Engineer: The target is a VOC domain-containing protein. Its site is a patch of helix, strand and loop residues.

The target sequence is MITALDHVQLSAPPGSEDALRAFYAGVLGLTELPKPPALAARGGCWFGSGSVQLHLGIEADFRPARKAHPGLRVTAIDAFATRLTTHAIPVTWDDNLPGHRRFYADDPVGNRLEFLEPLTGSPQRPR

The starting design, a 63-residue helical minibinder, is METEEEKELRRLFRRALKILKRRRKRGEDDLAYKIALYTYRQFKKNPKKNQKFYRKYAKAVLR

In silico complex, binder last:
């Protein structure tokens, strides 16, 4: 049985690794994960936070997907969006997903990312 | 060969990089400058590719 999403692999062009680190580690706050030595020669970089793993693999003929993208659950989405815009990363808010707040942003190579948080209901006192 | 839209985008990017370079020199935000410089270099390599992404990016920096 499938039990979890282990990681998502995205692609990036050769020579992008420092920009990817600035974005995924610096701006998004993920931790760079070590690659096994057998895979390190391929280039690219891995990032994680808790159970989340994103693997950026090098692809010589890289083209960002037009539509395919990961959706990433976040907390405090307004503060998170402000963190991106403070670092000059544009965000595009969208309200078409009921029950959530979400925005899109692109990484430095043009990979589309979706960030979302479930809506909290109106504040009500518990009985 | 360069379209008017590509000329405008190149001008927007140059203005954005100047702003971020001045912020970096003041010690404010090195990450934004690193990312913008890489992105501009990719735009210069193929200015016809991915124009929507580059335009959105440059405009966000200028705000």
């Amino acid at each position: 049985m499938i039990t979890a999403l282990d990681h998502v692999q995205l692609s990036a062009p050769p020579g992008s690794e420092d920009a990817l680190r600035a974005f995924y580690a610096g701006v998004l706050g993920l931790t760079e994960l070590p690659k096994p030595p057998a895979l390190a020669a391929r280039g690219g970089c891995w990032f994680g936070s808790g159970s989340v793993q994103l693997h950026l693999g090098i692809e010589a003929d890289f083209r960002p997907a037009r539509k395919a993208h990961p959706g990433l659950r976040v907390t405090a989405i307004d503060a998170f969006a402000t963190r991106l815009t403070t670092h000059a990363i544009p965000v595009t808010w969208d309200d078409n997903l009921p029950g959530h707040r979400r925005f899109y942003a692109d990484d430095p190579v043009g990979n589309r990312l979706e960030f979302l948080e479930p809506l909290t209901g109106s504040p009500q006192r518990p009985r | 060969m360069e379209t008017e839209e590509e000329k405008e985008l190149r001008r927007l990017f140059r203005r954005a990089l100047k702003i971020l370079k001045r912020r970096r020199k003041r010690g404010e935000d090195d990450l934004a400058y690193k990312i913008a410089l890489y992105t501009y270099r990719q735009f210069k390599k193929n200015p016809k590719k991915n124009q929507k992404f580059y335009r959105k990016y440059a405009k966000a920096v200028l705000r």

Analyst: The site combines nonpolar target residues, including A22, F23, I89, P90 and P108, with polar ones such as H87 and D106. Every structure and outcome here is computed, with no experimental affinity data behind it. Each candidate makes replacements in the parent, the best binder so far.

Engineer: Binder A60, in helix 3, rests against target P90. True or false: A60I makes a weaker binder.

Analyst: True, it is predicted to be far weaker, and no reliable bound arrangement emerges. Branched isoleucine probably needs more room than this spot offers. The starting design remains the parent.

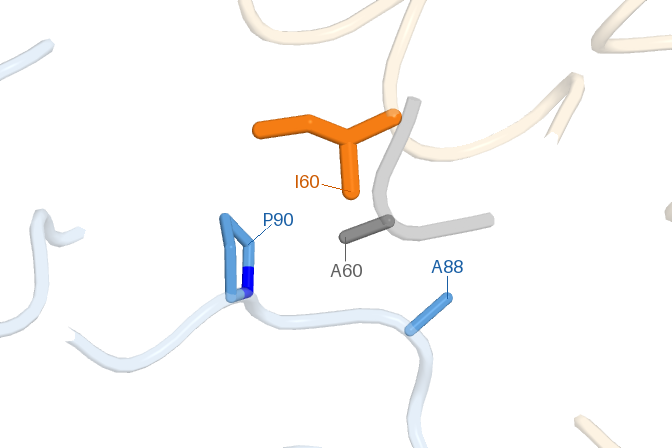
A60I beside target A88 and P90, with the old side chain gray, the new one orange and target residues blue. Throughout, dashed lines are the polar contacts of just the one model drawn; only those that persist from model to model count as bonds in the text.

Engineer: Binder K34, in helix 2, has no steady contact, while F53, in helix 3, lies against target D106 and G110. With K34I and F53L, would the complex be more or less stable?

Analyst: Much more stable in the prediction, and this becomes the parent. I34 meets target A22, and L53 keeps phenylalanine's partners. Binder T39 and A60 now reach target P108 and A88 respectively, and binder Y57 hydrogen-bonds to the target's D106 backbone. The smaller leucine may let the helices settle closer, though this candidate cannot separate the replacements.

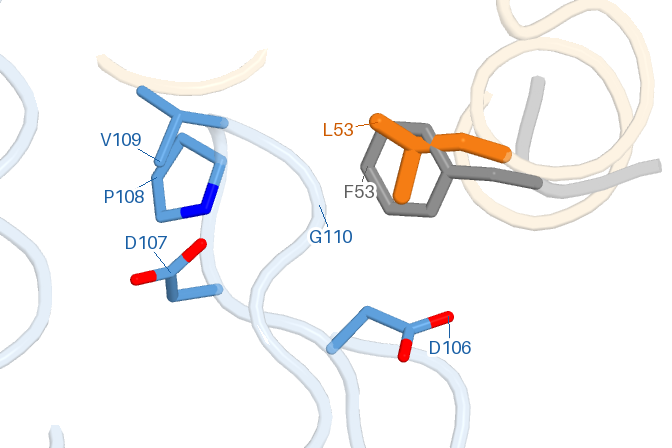
F53L beside the target stretch from D106 to G110.

Engineer: Binder R15, in helix 1, makes no lasting contact with the target. Does R15A enhance binding?

Analyst: No, predicted binding is essentially unaltered. Alanine finds no partner either, so the position seems to lie outside the interface. The parent keeps R15.

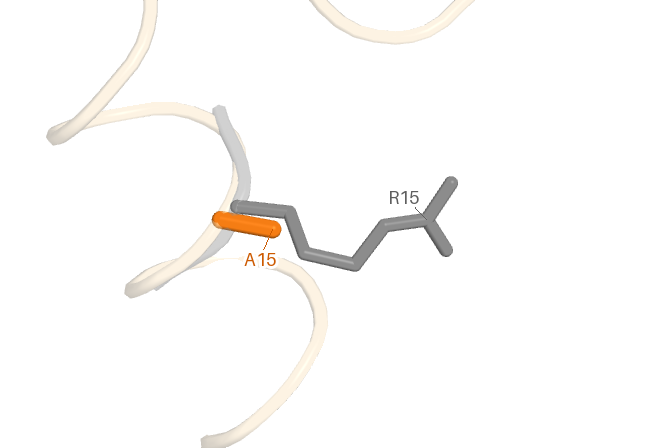
R15A, with no target residue close enough to draw.

Engineer: Binder L53 touches target D106 and G110. K56, also in helix 3, leans on target P90 and forms a salt bridge with D106. True or false: L53A with K56R weakens binding.

Analyst: True, modelled binding is far weaker. A53 has no steady contact, and R56 trades lysine's partners for a hydrogen bond to target T92. The contacts recently gained by binder T39, Y57 and A60 disappear. Alanine may leave a gap that unsettles the interface, but either replacement could be responsible.

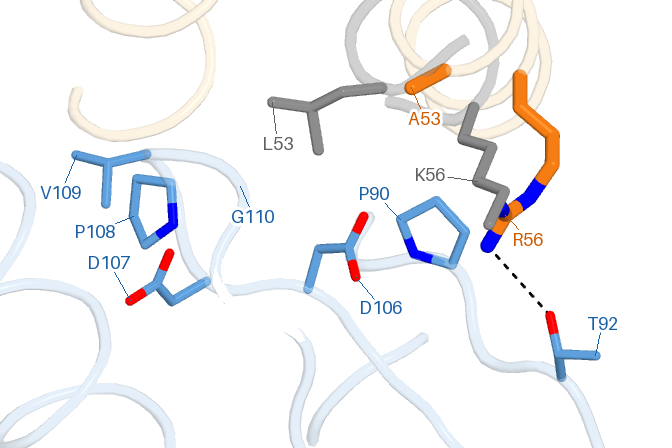
K56R and L53A with target P90, T92 and D106 to G110.

Engineer: Binder D29, in a loop, sits against target H87 and hydrogen-bonds to it. If D29Q goes in with L53A, which removes the leucine beside target D106 and G110, is the complex more or less stable?

Analyst: Far less stable, as computed, with no trustworthy placement of the binder. The recurrence of L53A casts suspicion on it, although losing aspartate's charge and short reach could also matter.

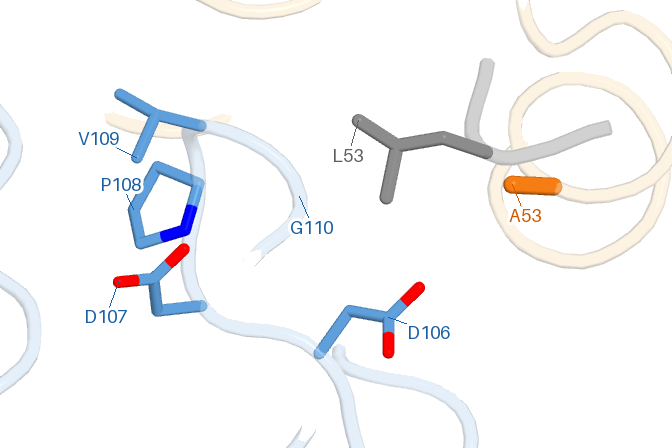
L53A beside target residues D106 to G110.

Engineer: Binder A32, in helix 2, also touches target H87. Does A32L enhance binding?

Analyst: No, it sharply reduces predicted binding, and the binder has no well-defined position. Alanine's methyl group probably fits close to the histidine, where leucine would crowd it.

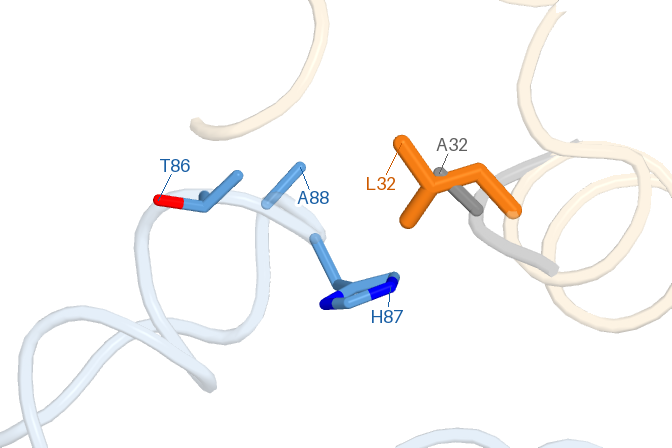
A32L with target T86, H87 and A88.

Engineer: Binder N50, in a loop, only grazes target P64. True or false: N50Q makes a weaker binder.

Analyst: False, it is predicted to be stronger, and becomes the parent. Q50 lies against target P64 and hydrogen-bonds to the backbone of target V109, while binder L20 gains contact with target A88. Glutamine's extra methylene plausibly brings the same amide within reach of that backbone.

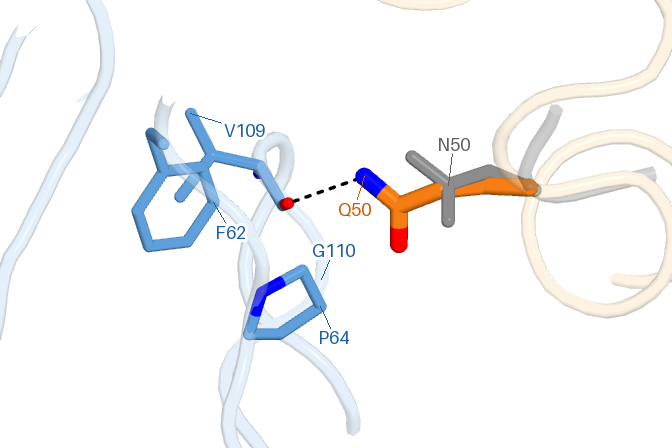
N50Q among target F62, P64, V109 and G110.

Engineer: Binder T39, in helix 2, meets target P108, and Q50 engages target P64 and V109. Would T39L with Q50N make the complex more or less stable?

Analyst: About equally stable, by prediction, so the parent stands. L39 still meets target P108, but N50 has no steady partner. Binder L20, I35 and K49 lose touch with target A88, I89 and F62 respectively. Leucine might offset these losses by suiting the nonpolar proline, but the contacts do not explain the tie.

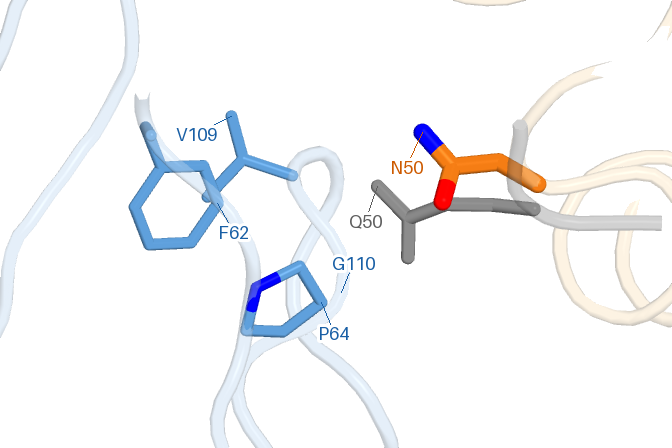
Q50N near target F62, P64, V109 and G110.

Engineer: Binder Q42, in helix 2, has no consistent target partner. Does Q42R enhance binding?

Analyst: No, computed binding falls steeply, and no dependable complex emerges. Arginine adds length and positive charge, but the contacts offer no explanation.

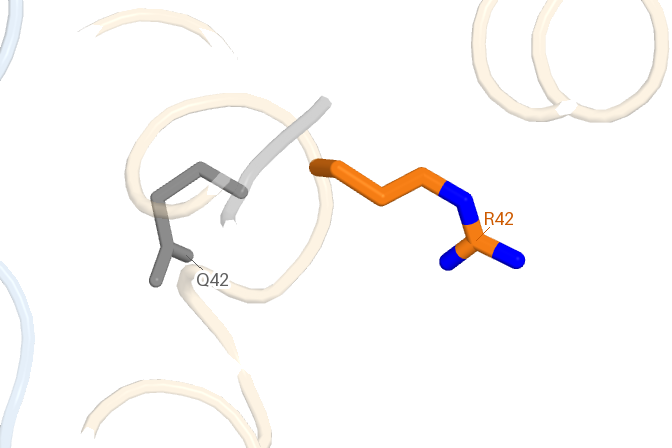
Q42R, with no target residue near enough to show.

Engineer: Binder K56 touches target P90 and pairs with target D106. True or false: K56R alone weakens binding.

Analyst: False; predicted binding barely shifts, and the parent keeps lysine. Arginine preserves the proline contact and the salt bridge, though binder L20 leaves target A88. Either positive side chain seems adequate, which points to L53A as the likely problem when the two come together.

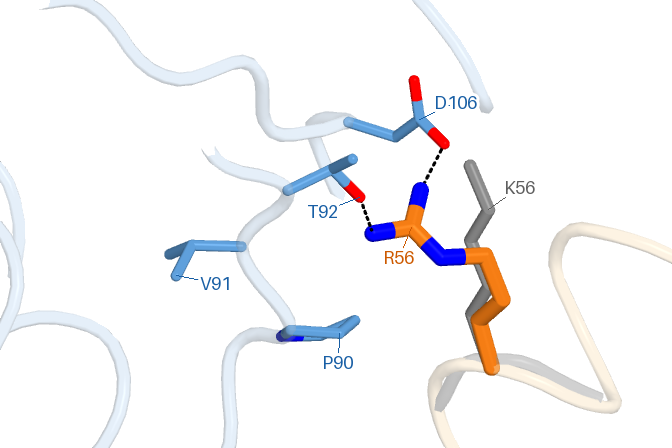
K56R with target P90, V91, T92 and D106.

Engineer: Binder D29 nestles against target H87, sharing a hydrogen bond. With D29E, would the complex be more or less stable?

Analyst: Much less stable in the model, with no convincing bound structure. Glutamate keeps the charge but is longer, so this loop probably depends on aspartate's exact reach.

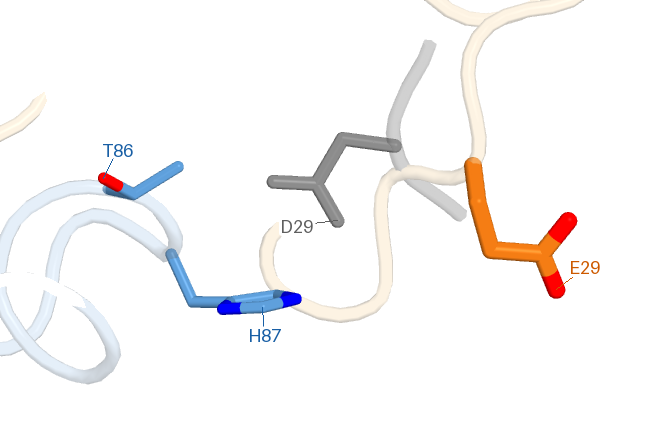
D29E beside target T86 and H87.

Engineer: Binder Y57, in helix 3, covers target I89 and P90 and hydrogen-bonds to the target's D106 backbone. Does Y57G enhance binding?

Analyst: No, it greatly reduces expected binding. G57 merely brushes target A88, and binder L20 and I35 lose target A88 and I89 respectively. Removing the ring and hydroxyl probably leaves a hollow, and glycine may also loosen the helix.

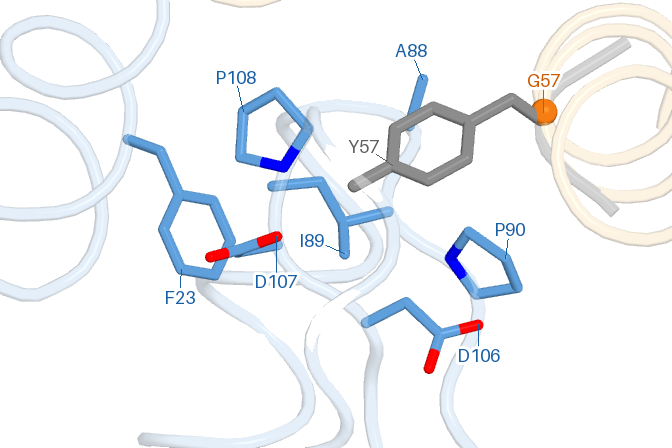
Y57G among target F23, A88 to P90 and D106 to P108.

Engineer: Binder I35, in helix 2, nests among target A22, F23, I89 and P108, while K56 meets target P90 and D106. True or false: I35V with K56E makes a weaker binder.

Analyst: True, far weaker by prediction. V35 retains only target P108, and E56 keeps target P90 without the salt bridge. Binder K49 loses its hydrogen bond to the target's F62 backbone and sits near the similarly charged target R63. Valine may underfill the pocket and glutamate may repel target D106, but their shares cannot be separated.

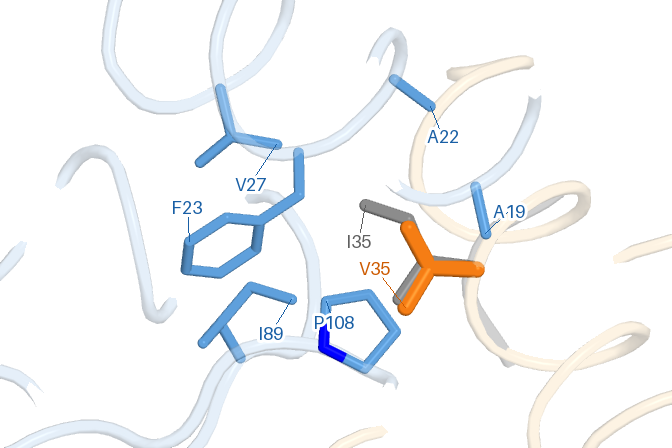
I35V with target A19, A22, F23, V27, I89 and P108.

Engineer: Binder I34 rests on target A22. If I34K restores lysine, is the complex more or less stable?

Analyst: About equally stable, as modelled, so I34 stays. Lysine also touches target A22 here, presumably through its hydrocarbon stem. This suggests that F53L supplies most of the earlier gain from the pair with K34I.

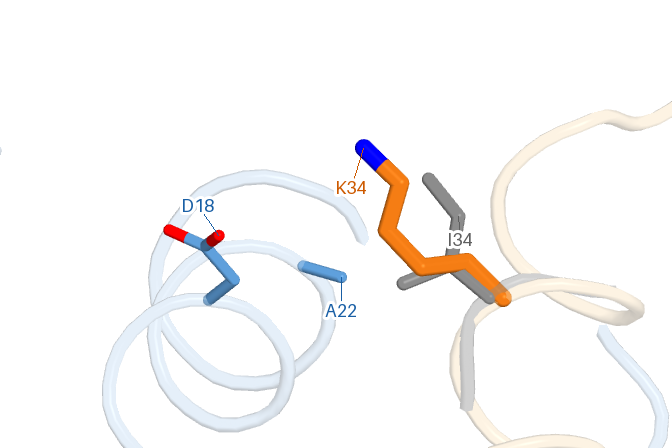
I34K beside target D18 and A22.

Engineer: Binder L53 contacts target D106 and G110, and A60 contacts target A88 and P90. Does L53Y with A60V enhance binding?

Analyst: No, predicted binding drops heavily. Y53 keeps only target D106, while V60 adds target T85. Binder Q50 loses its partners, and binder K56 swaps its salt bridge for a hydrogen bond to target T92. Extra bulk at either position may shift helix 3, so new contacts need not mean a better fit.

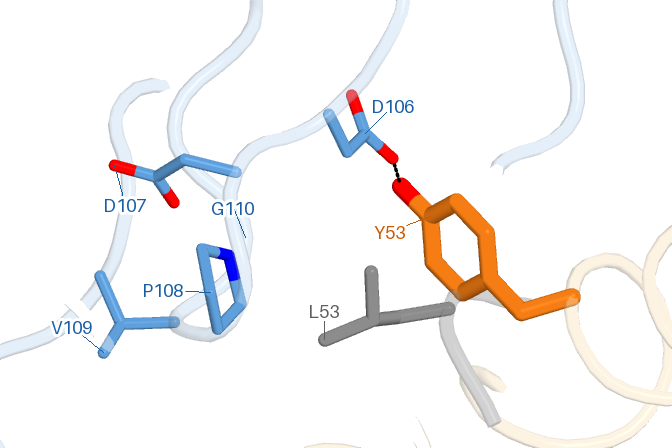
L53Y alongside target D106 to G110.

Engineer: Binder I35 sits between target A22, F23, I89 and P108. True or false: I35W weakens binding.

Analyst: True, computed binding is much weaker, and the binder cannot be placed with confidence. Tryptophan is hydrophobic too, but its rigid double ring probably overfills the space.

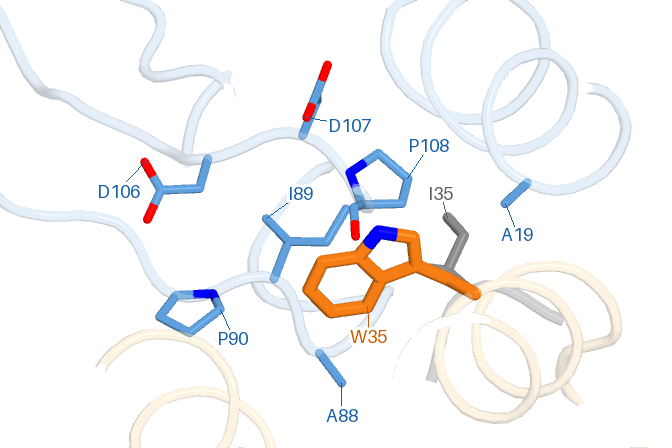
I35W with target A19, A88 to P90 and D106 to P108.

Engineer: Binder D29 hydrogen-bonds to target H87, and I34 touches target A22. Would D29Y with I34N make the complex more or less stable?

Analyst: Far less stable, the prediction says. Y29 lies against target T86 instead of H87, and N34 has no lasting contact. Since position 34 tolerates lysine while position 29 fares poorly even with glutamate, D29Y is the likelier cause, though it is not isolated.

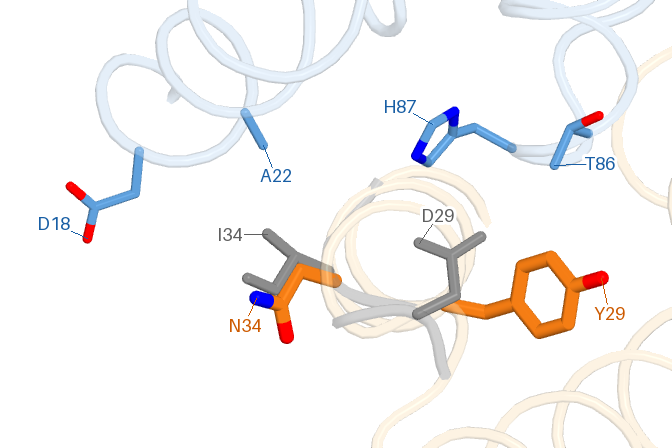
D29Y and I34N with target D18, A22, T86 and H87.

Engineer: Binder Y38, in helix 2, spans target S16, A19, P108 and V109. Does Y38M enhance binding?

Analyst: No, it greatly reduces modelled binding. M38 reaches only target A19, and binder L20 and K49 lose their contacts. A slender, flexible methionine apparently cannot bridge the target's helix and loop as the broad ring does.

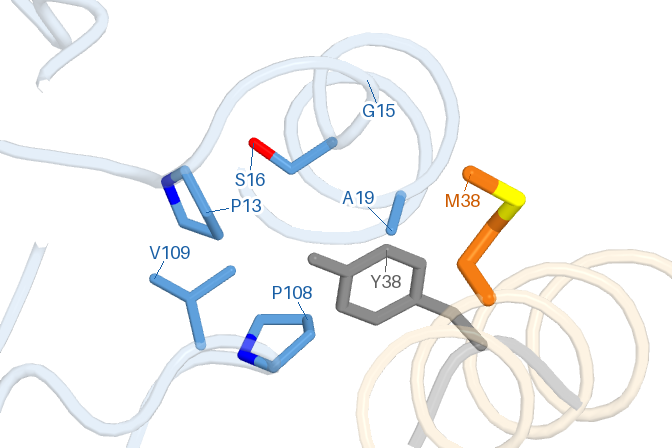
Y38M among target P13, G15, S16, A19, P108 and V109.

Engineer: Binder Y57 engages target I89, P90 and the D106 backbone. True or false: Y57L makes a weaker binder.

Analyst: True, it is expected to be far weaker. L57 keeps only target P90, and binder L20 and A60 both leave target A88. Leucine favors helices, so flexibility alone is unlikely to explain this position. Like glycine, it lacks tyrosine's reach and hydroxyl.

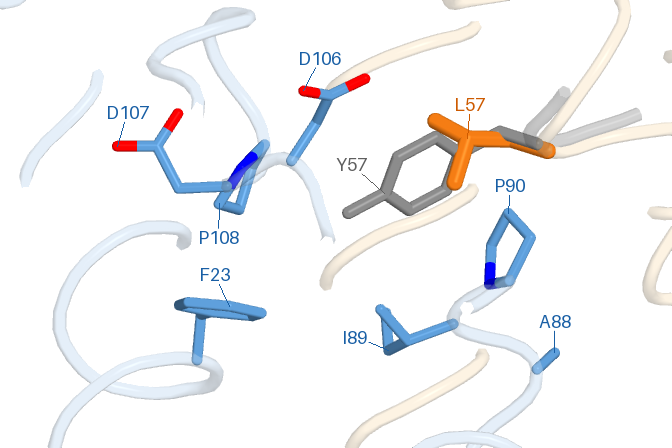
Y57L with target F23, A88 to P90 and D106 to P108.

Engineer: Which design is best overall?

Analyst: The one carrying K34I, F53L and N50Q. It is predicted to bind far better than the starting design, with a confidently modelled interface.

Its sequence is METEEEKELRRLFRRALKILKRRRKRGEDDLAYIIALYTYRQFKKNPKKQQKLYRKYAKAVLR

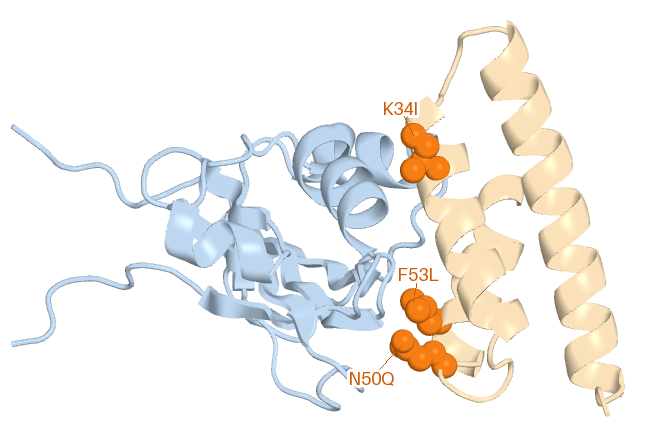
The final complex, with the target pale blue, the binder pale orange and the side chains that differ from the start as orange spheres.

Engineer: What does this target want from a binder?

Analyst: The predictions favor a closely fitted nonpolar center: isoleucine at binder position 35 among target A22, F23, I89 and P108, and a medium-sized leucine at 53 against target D106 and G110. They favor tyrosine at 38, to span the target's helix and loop, and at 57, to cover target I89 and P90 while bonding to the D106 backbone.

Around that center, they prefer a short aspartate at binder position 29 for target H87, glutamine at 50 for the target's V109 backbone, and lysine or arginine at 56 for target D106. Binder positions 15 and 34 appear more forgiving.

They argue against enlarging the binder's alanines at 32 and 60, replacing its tyrosines at 38 and 57 with smaller residues, lengthening 29, or placing tryptophan at 35 or arginine at 42. Valine at 35, alanine or tyrosine at 53 and glutamate at 56 also look unfavorable, though that evidence comes only from paired replacements.